# Mutating an antibody Fv against Hymenobacter CsgE

The starting design is an antibody Fv set against strands, loops and one helix of its target, the curli production assembly/transport component CsgE from Hymenobacter.

Target: MPPAKLEEALRLMLRADSASQHAGAESAGLVLDQALSKPGHDFYDLFYNSFEAPPGSNDFTVLVGERPGRGNSSLVVLTVNDQELIETPLPTRLDQMEELVAQAVEIAQGFLVEAQNVSRQLESGRRTPLEVY

Starting design: VH: EVQLQESGPSLVKPSQTLSLTCSVTGDSITSNGWSWIRKFPGNKLEYMGYINSVGLAFYHPSLKSRISITRDTSKNQYYLQLNSVTTEDTATYYCASLYLDVWGAGTTVTVSS VL: DIVLTQSPATLSVTPGDSVSLSCRASQSIESWLHWYQQKSHESPRLLIKYASTLESGIPSRFSGSGSGTDFTLSINSVETEDFGMYFCQQSYSMKLTFGGGTKLEIK

In silico complex, binder last:
């Protein structure tokens, strides 16, 4: 089998398995690929395989998108719950892509952890304090 | 099964705005991204742009100053606006899914005085 | 922009013939090349994705091959329903482009 054919077959298999890898009994989040180009889809594949939602995260959507860059290049746009967190040039080298993906995973995870912290603080503030006399 | 249907005027005068609607059935417009493509006389196809599942639109740079893609989630429709048209904008316009695997029937628009 | 050049512009054949349609890219697009069929008064239909993967519901007489810059769509034993236009399209770059098309017509 030619290498390009094998790579394509692997991409199709990974896409078919993506939701099942993150669809554990307690998962409620989505990680969506809406990139158009090869580098955009490469980013998504690496991101999806590295990303694990923080414990207690639910009802989130991570969207990988693309915006045109110079010439035939593009910018990856990472959105979490309609918040654009990243817009940066897509590298062509694998090591640079892996570095970018690692940073993106940390940014997405940090955003979701901070959203949990804010939610817990608001719930604590709503409780009526017990008065001691 | 997802189906798409274009609608709008078949004739537009030069310098006016071309406005087209794509009606989507069989899926929610918010569960996917959606594209516009046009085919000129002589069978030249041109990708125009898309709107993603969160409502952000992206355009081919050659059209960026004139094109707008929007949606109305309550009607399950998305739209194309192309400003300042000329006779060179005469084409058959197609709506399609994000990755161009499902296409509408197409609507032919003529730009003529 | 990535230019896709299709040849021949027109191919006249008799049903039962086997044919090959060519698409050449102006730069390497690896395997990010897709093939569409468009019959008269119909919308385009995806046949082959990623150079060689047959789309669900497409007859097995269609096949695709190639990578890099040179790609081929093959139809083994053309049927009367196969006549029409064939387009290649690349998604290696976000600025998606199409080839100029090949018309497959009855001889």
């Amino acid at each position: 089998m030619p290498p390009a054919k094998l790579e394509e077959a692997l991409r199709l298999m990974l896409r078919a398995d993506s939701a099942s890898q993150h669809a554990g009994a307690e998962s409620a989040g989505l990680v969506l690929d809406q990139a158009l180009s090869k580098p955009g889809h490469d980013f998504y594949d690496l991101f999806y395989n590295s990303f694990e939602a923080p414990p207690g995260s639910n009802d989130f959507t991570v969207l990988v998108g693309e915006r045109p860059g110079r010439g035939n290049s593009s910018l990856v746009v990472l959105t979490v719950n309609d918040q654009e967190l990243i817009e940066t040039p897509l590298p062509t080298r694998l090591d640079q892509m892996e570095e970018l993906v690692a940073q993106a995973v940390e940014i997405a995870q940090g955003f979701l952890v901070e959203a949990q912290n804010v939610s817990r603080q608001l719930e604590s503030g709503r409780r009526t304090p017990l008065e001691v006399y | 099964e997802v189906q798409l249907q274009e609608s709008g005027p078949s004739l537009v005068k030069p310098s006016q705005t071309l406005s087209l609607t794509c009606s989507v059935t069989g899926d929610s417009i918010t569960s996917n991204g959606w594209s516009w493509i046009r085919k000129f006389p002589g069978n030249k196809l041109e990708y125009m742009g898309y709107i993603n599942s969160v409502g952000l639109a992206f355009y081919h740079p050659s059209l960026k100053s004139r094109i707008s893609i929007t949606r109305d989630t309550s009607k399950n429709q998305y739209y194309l606006q192309l400003n300042s048209v000329t006779t060179e904008d005469t084409a058959t316009y197609y709506c399609a899914s994000l990755y161009l695997d499902v296409w509408g029937a197409g609507t032919t628009v003529t730009v003529s005085s | 922009d990535i230019v896709l050049t299709q040849s021949p512009a027109t191919l006249s054949v008799t049903p039962g013939d086997s044919v090959s349609l060519s698409c050449r890219a102006s730069q390497s697009i690896e395997s990010w090349l897709h093939w569409y069929q468009q019959k008269s008064h119909e919308s385009p239909r995806l046949l082959i994705k990623y150079a060689s993967t047959l789309e669900s519901g497409i007859p097995s007489r269609f096949s695709g091959s190639g990578s890099g810059t040179d790609f081929t769509l093959s139809i083994n034993s053309v049927e009367t329903e196969d006549f029409g236009m064939y387009f290649c399209q690349q998604s290696y770059s976000m600025k998606l482009t199409f080839g100029g098309g090949t018309k497959l017509e009855i001889k």

Every structure and outcome here is an in silico prediction, not a measurement. Numbering is sequential along each chain rather than following an antibody scheme, and binder residues are marked VH or VL.

Target Leu36 lies among VH Tyr50, VH Leu98, VH Tyr99 and VL Met94. Target Lys38 forms a salt bridge with VL Glu30, rests against VL Trp32, and makes backbone hydrogen bonds with VL Ser91 and Tyr92. CDR-H2 and CDR-L3 both meet the target stretch from Glu66 to Ser74. Each round mutates the parent, meaning the best design so far.

## Round 1: VH p.Tyr99Asn

VH p.Tyr99Asn, in CDR-H3, ranks far worse than the parent and is dropped. The tyrosine hydrogen bonds to the backbone of target Asp33 and Ala35 while lying against Leu36 and His41. The variant cannot be placed reliably, but asparagine is probably too short to do both jobs.

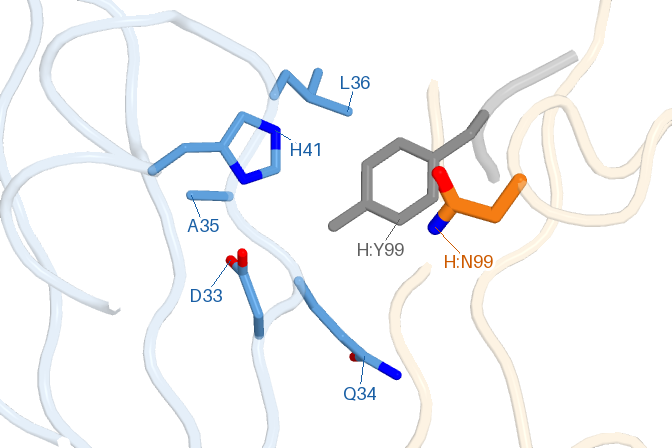
VH p.Tyr99Asn overlaid on the parent's pose, with the old side chain gray, the new one orange, and target Asp33, Gln34, Ala35, Leu36 and His41 blue. These views use one predicted model apiece and draw its polar contacts as dashes; some don't hold up in repeat predictions, and the text doesn't count them.

## Round 2: VH p.Phe58Ser

Computed binding goes up with VH p.Phe58Ser in CDR-H2, and this variant becomes the parent. Phenylalanine simply rests against target Arg67. Serine keeps that contact and adds a hydrogen bond to the backbone of target Glu66, which suggests that a small polar group suits this strand better than a ring.

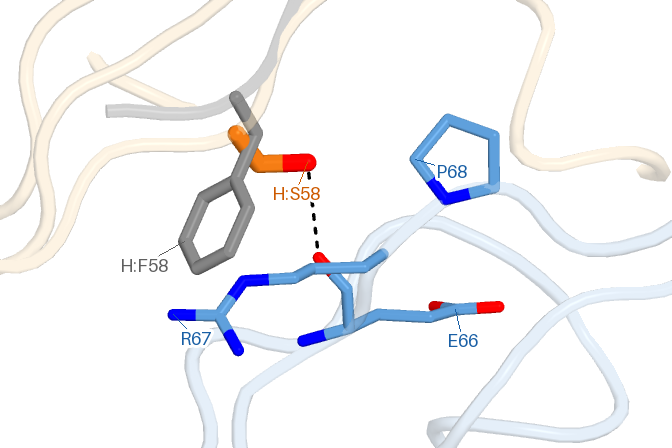
VH p.Phe58Ser beside target Glu66, Arg67 and Pro68.

## Round 3: VH p.Tyr99Asn

VH p.Tyr99Asn, now made in the new parent, again ranks far worse and is discarded. The tyrosine has the same target partners as before, and the variant again has no dependable pose. The gain in CDR-H2 apparently cannot make up for losing this ring.

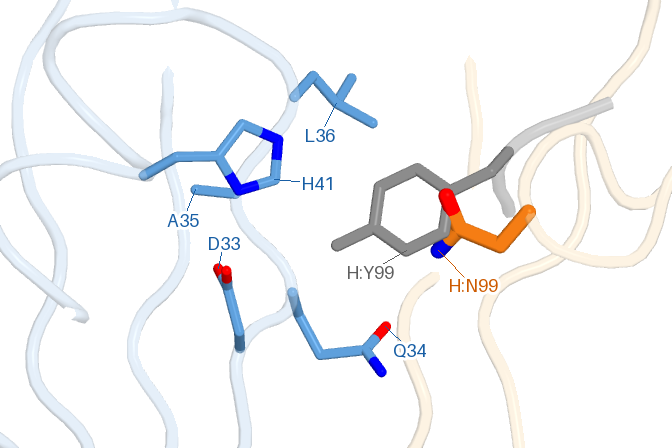
VH p.Tyr99Asn with target Asp33 through Leu36 and His41.

## Round 4: VL p.Ser91Asp

VL p.Ser91Asp, in CDR-L3, is expected to hurt badly, so the parent stays. In this parent the serine only grazes target Leu36, Ser37 and Lys38. The variant's placement is uncertain. One possible cost is stripping water from a carboxylate next to the target's hydrophobic leucine.

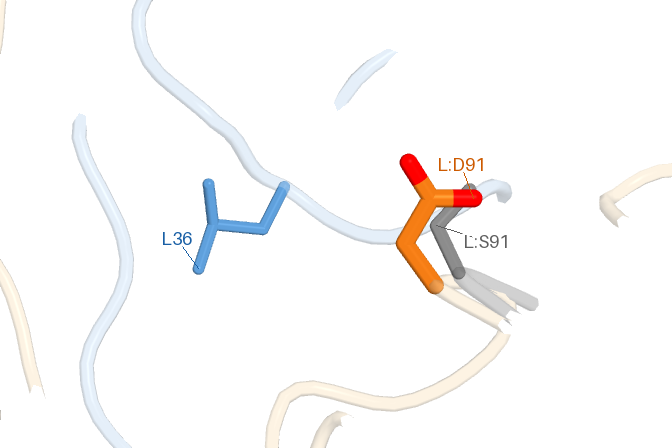
VL p.Ser91Asp overlaid on the parent's pose, near target Leu36.

## Round 5: VH p.Tyr99Ser

With VH p.Tyr99Ser, computed binding goes down sharply, and tyrosine is retained. Serine makes no lasting contact with the target, giving up the bonds to its Asp33 and Ala35 and the packing against Leu36 and His41. A hydroxyl alone seems of little use without the ring that carries it out to the target.

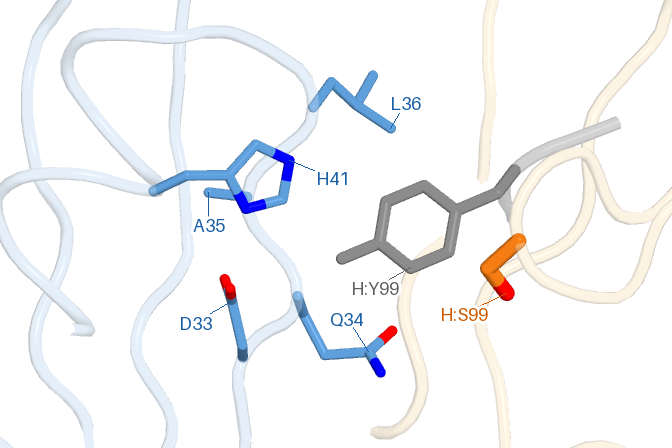
VH p.Tyr99Ser with target Asp33 through Leu36 and His41.

## Round 6: VL p.Ser91Glu

VL p.Ser91Glu is computed to be strongly unfavorable and is not kept. Where serine brushes target Leu36, Ser37 and Lys38, glutamate yields no trustworthy pose. Lengthening the acid offers no rescue, so the nearby target lysine seems a poor reason to put negative charge here.

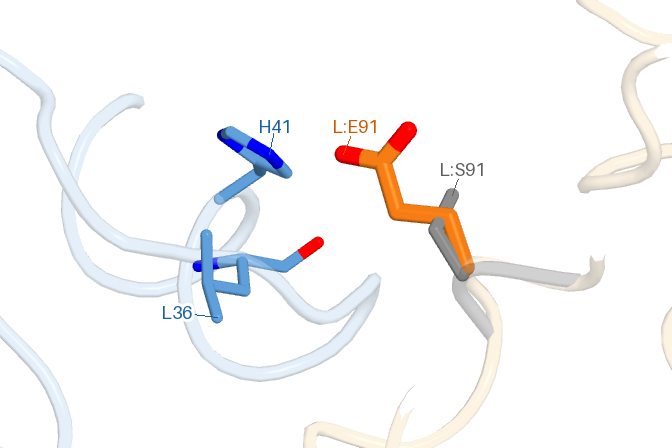
VL p.Ser91Glu overlaid on the parent's pose, with target Leu36 and His41.

## Round 7: VH p.Gly33Thr

The CDR-H1 mutation VH p.Gly33Thr ranks far worse, leaving the parent unchanged. Glycine makes only glancing contact with target Gln34, and the variant's pose is unresolved, so contacts explain little. A branched side chain may crowd the site or distort the loop.

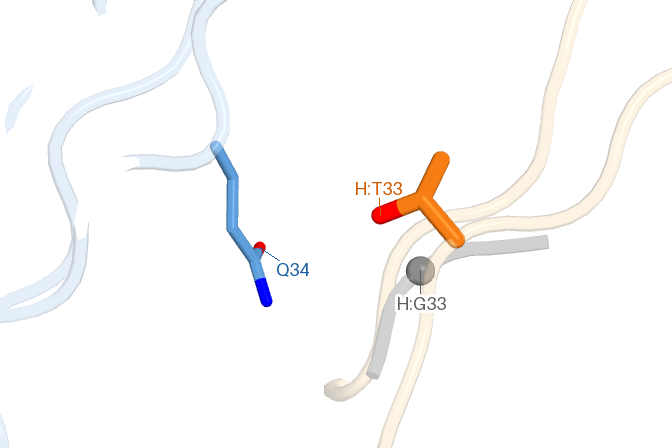
VH p.Gly33Thr next to target Gln34.

## Round 8: VH p.Tyr50His

VH p.Tyr50His, in CDR-H2, sends computed binding steeply down and is rejected. Tyrosine leans on target Leu36 and hydrogen bonds to the backbone of target Glu66. There is no reliable pose to inspect for histidine, but its shorter, more polar side chain probably cannot bridge those sites.

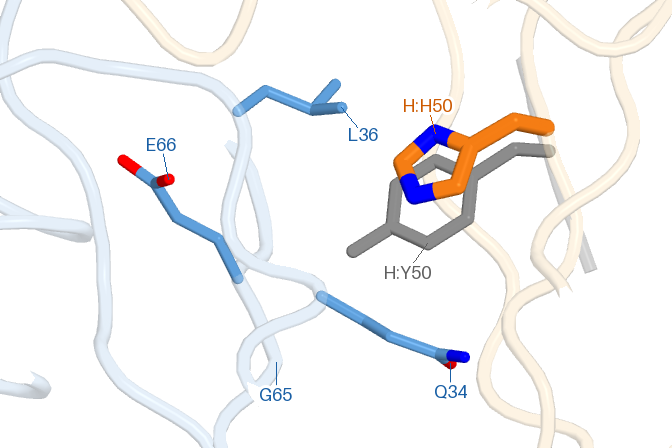
VH p.Tyr50His overlaid on the parent's pose, among target Gln34, Leu36, Gly65 and Glu66.

## Round 9: VH p.Asn52Thr

VH p.Asn52Thr, also in CDR-H2, is expected to help and is carried forward. Both residues sit against target Leu63, so no new partner explains the gain. Threonine's methyl group may simply match a leucine better than asparagine's amide does.

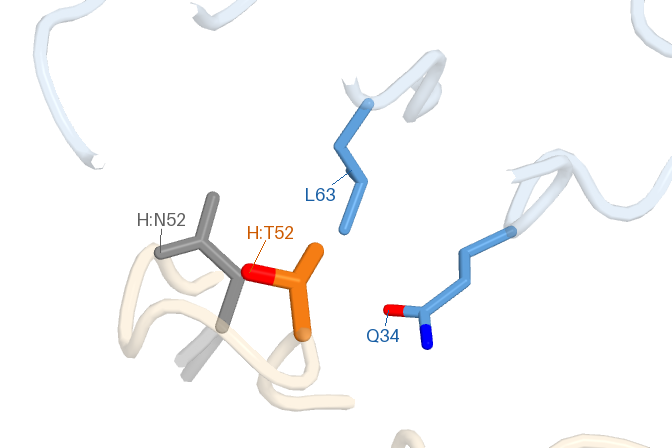
VH p.Asn52Thr beside target Gln34 and Leu63.

## Round 10: VL p.Ser91Phe

VL p.Ser91Phe ranks worse and is set aside, though it costs less than either acid. Despite its size, phenylalanine only skims target Leu36, Ser37 and Lys38, just as serine does. The contacts don't explain the loss, but the substitutions together suggest a preference for something small and uncharged.

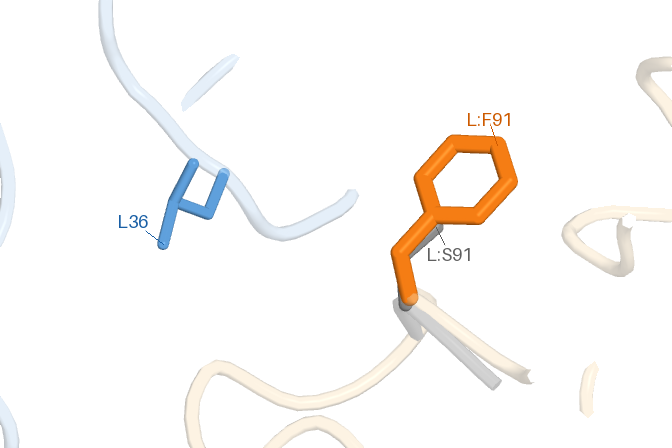
VL p.Ser91Phe near target Leu36.

## Round 11: VH p.Thr52Lys

VH p.Thr52Lys is computed to be highly unfavorable, so threonine stays. Lysine keeps the contact with target Leu63 and reaches Gln34, but brings its positive charge close to target Arg67. That arginine loses its hydrogen bond with VH Ala57 and its packing with VH Ser58. New hydrogen bonds from VL Gln27 and Ser93 to target Asn72, and from VL Lys95 to target Gly69, do not compensate. Charge repulsion is the likely culprit.

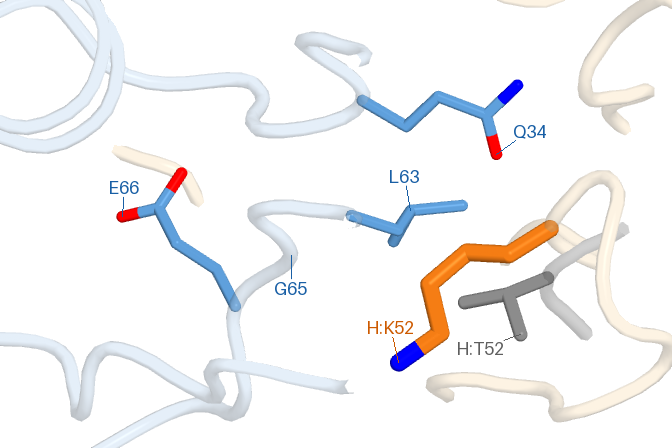
VH p.Thr52Lys among target Gln34, Leu63, Gly65 and Glu66.

## Round 12: VH p.Gly55Phe

Computed binding hardly moves with VH p.Gly55Phe in CDR-H2, and the parent stands. Neither residue holds a consistent contact with the target, so the ring seems to have little to work with. Elsewhere, VL Ser93 gains a hydrogen bond to the backbone of target Asn72, without net benefit.

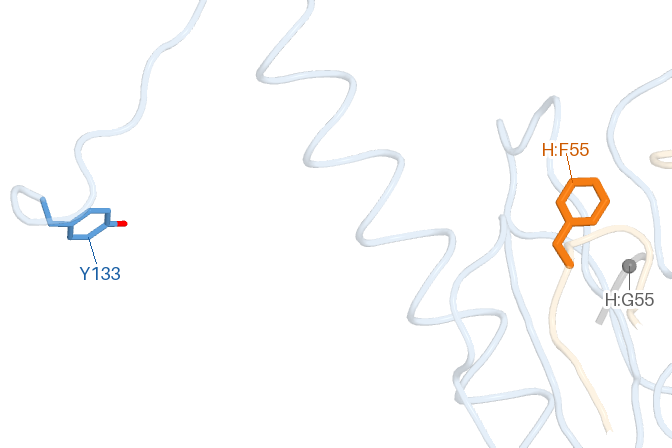
VH p.Gly55Phe shown with target Tyr133.

## Round 13: VL p.Trp32Gln

VL p.Trp32Gln, in CDR-L1, ranks about level with the parent and is not adopted. Tryptophan touches target Lys38 and His41, whereas glutamine keeps only Lys38. VL Glu30 also stops packing against that lysine, while VL Ser93 gains a bond to the backbone of target Asn72. The large ring appears dispensable.

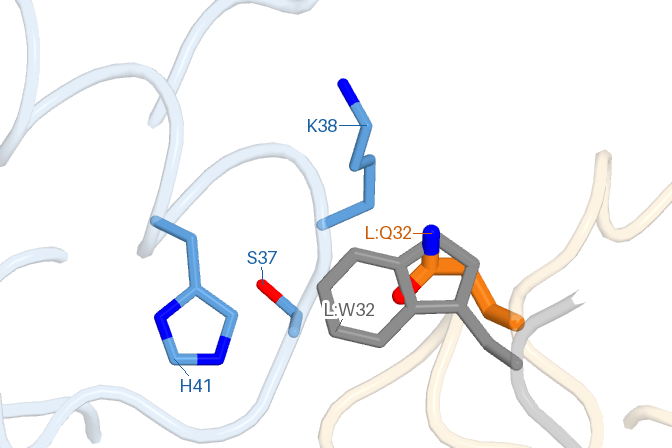
VL p.Trp32Gln beside target Ser37, Lys38 and His41.

## Round 14: VL p.Lys95Asn

VL p.Lys95Asn, in CDR-L3, is computed to be roughly neutral, so lysine remains. Asparagine preserves the hydrogen bond to the backbone of target Gly71 but loses the packing against target Pro68. Neither that packing nor the positive charge seems to matter much.

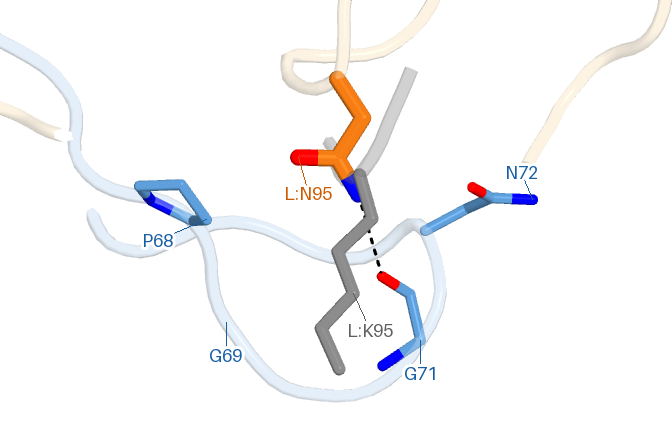
VL p.Lys95Asn with target Pro68, Gly69, Gly71 and Asn72.

## Round 15: VH p.Ala57Val

VH p.Ala57Val, in CDR-H2, ranks better and becomes the parent. Both residues hydrogen bond to target Arg67 through their own backbone, and valine adds no direct contact. VH Thr52, however, now also packs against target Gln34. The benefit may be indirect, with the beta-branched valine steadying the loop.

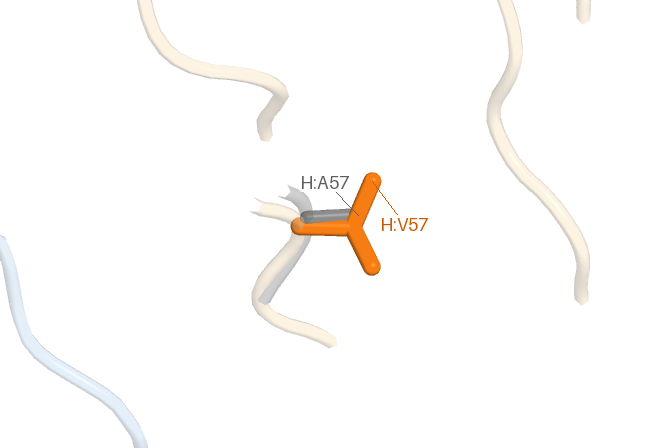
VH p.Ala57Val, with no target residue near enough to draw.

## Round 16: VL p.Trp32Asp

VL p.Trp32Asp is expected to hurt severely and is dropped. Tryptophan lies against target Lys38 and His41, while the variant cannot be positioned with confidence. Since glutamine is tolerated, losing the ring is unlikely to be the whole cause. Aspartate may be too short, or its charge may sit badly near VL Glu30.

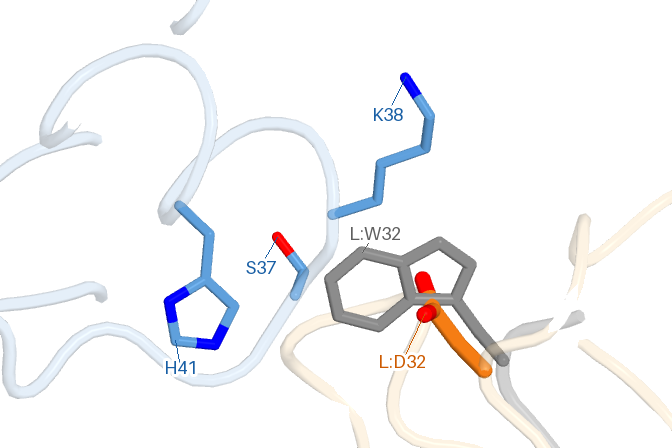
VL p.Trp32Asp overlaid on the parent's pose, with target Ser37, Lys38 and His41.

## Round 17: VL p.Lys95Pro

VL p.Lys95Pro leaves computed binding essentially unchanged and is not taken forward. Proline gives up lysine's contacts with target Pro68 and Gly71 and makes no stable ones of its own. VH Val54 loses target Asp82 and VL Met94 loses target Ser74, while VL Gln27 gains a hydrogen bond to target Asn72. This again suggests that the lysine contributes little.

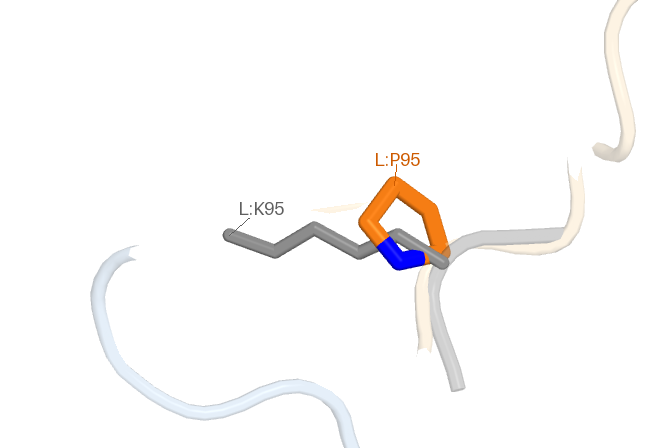
VL p.Lys95Pro with the parent overlaid on the new pose and no target residue within drawing range.

## The final design

The best design is the one from round 15, carrying VH p.Asn52Thr, p.Ala57Val and p.Phe58Ser, all in CDR-H2. It ranks far better than the start, and its interface is predicted with confidence.

Final design: VH: EVQLQESGPSLVKPSQTLSLTCSVTGDSITSNGWSWIRKFPGNKLEYMGYITSVGLVSYHPSLKSRISITRDTSKNQYYLQLNSVTTEDTATYYCASLYLDVWGAGTTVTVSS VL: DIVLTQSPATLSVTPGDSVSLSCRASQSIESWLHWYQQKSHESPRLLIKYASTLESGIPSRFSGSGSGTDFTLSINSVETEDFGMYFCQQSYSMKLTFGGGTKLEIK

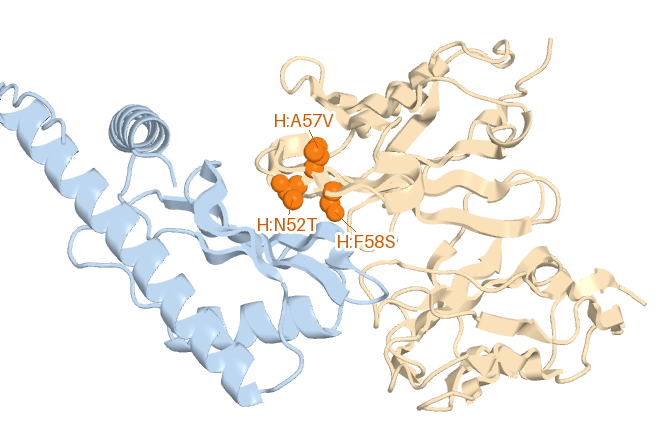
The whole final complex, with the target pale blue, the binder pale orange and the side chains that differ from the start as orange spheres.

## What this target wants from a binder

The predictions favor tyrosines at VH 50 and VH 99, each covering target Leu36 while hydrogen bonding to the target backbone. These appear to carry the interface, and every smaller replacement tried ranks far worse. Small residues are favored at VH Gly33 and VL Ser91, where light contact does not mean freedom to mutate.

The computed gains come from compact side chains in CDR-H2: threonine at VH 52 against target Leu63 and Gln34, valine at VH 57 with its backbone bonded to target Arg67, and serine at VH 58 bonded to the backbone of target Glu66. VH 55 and VL 95 tolerate the changes tried without improving, and VL 32 accepts glutamine as well as tryptophan.

The predictions disfavor lysine at VH 52, close to target Arg67, and a bulky ring at VL 91. They also disfavor the acids tried at VL 32 and VL 91, even with target Lys38 nearby.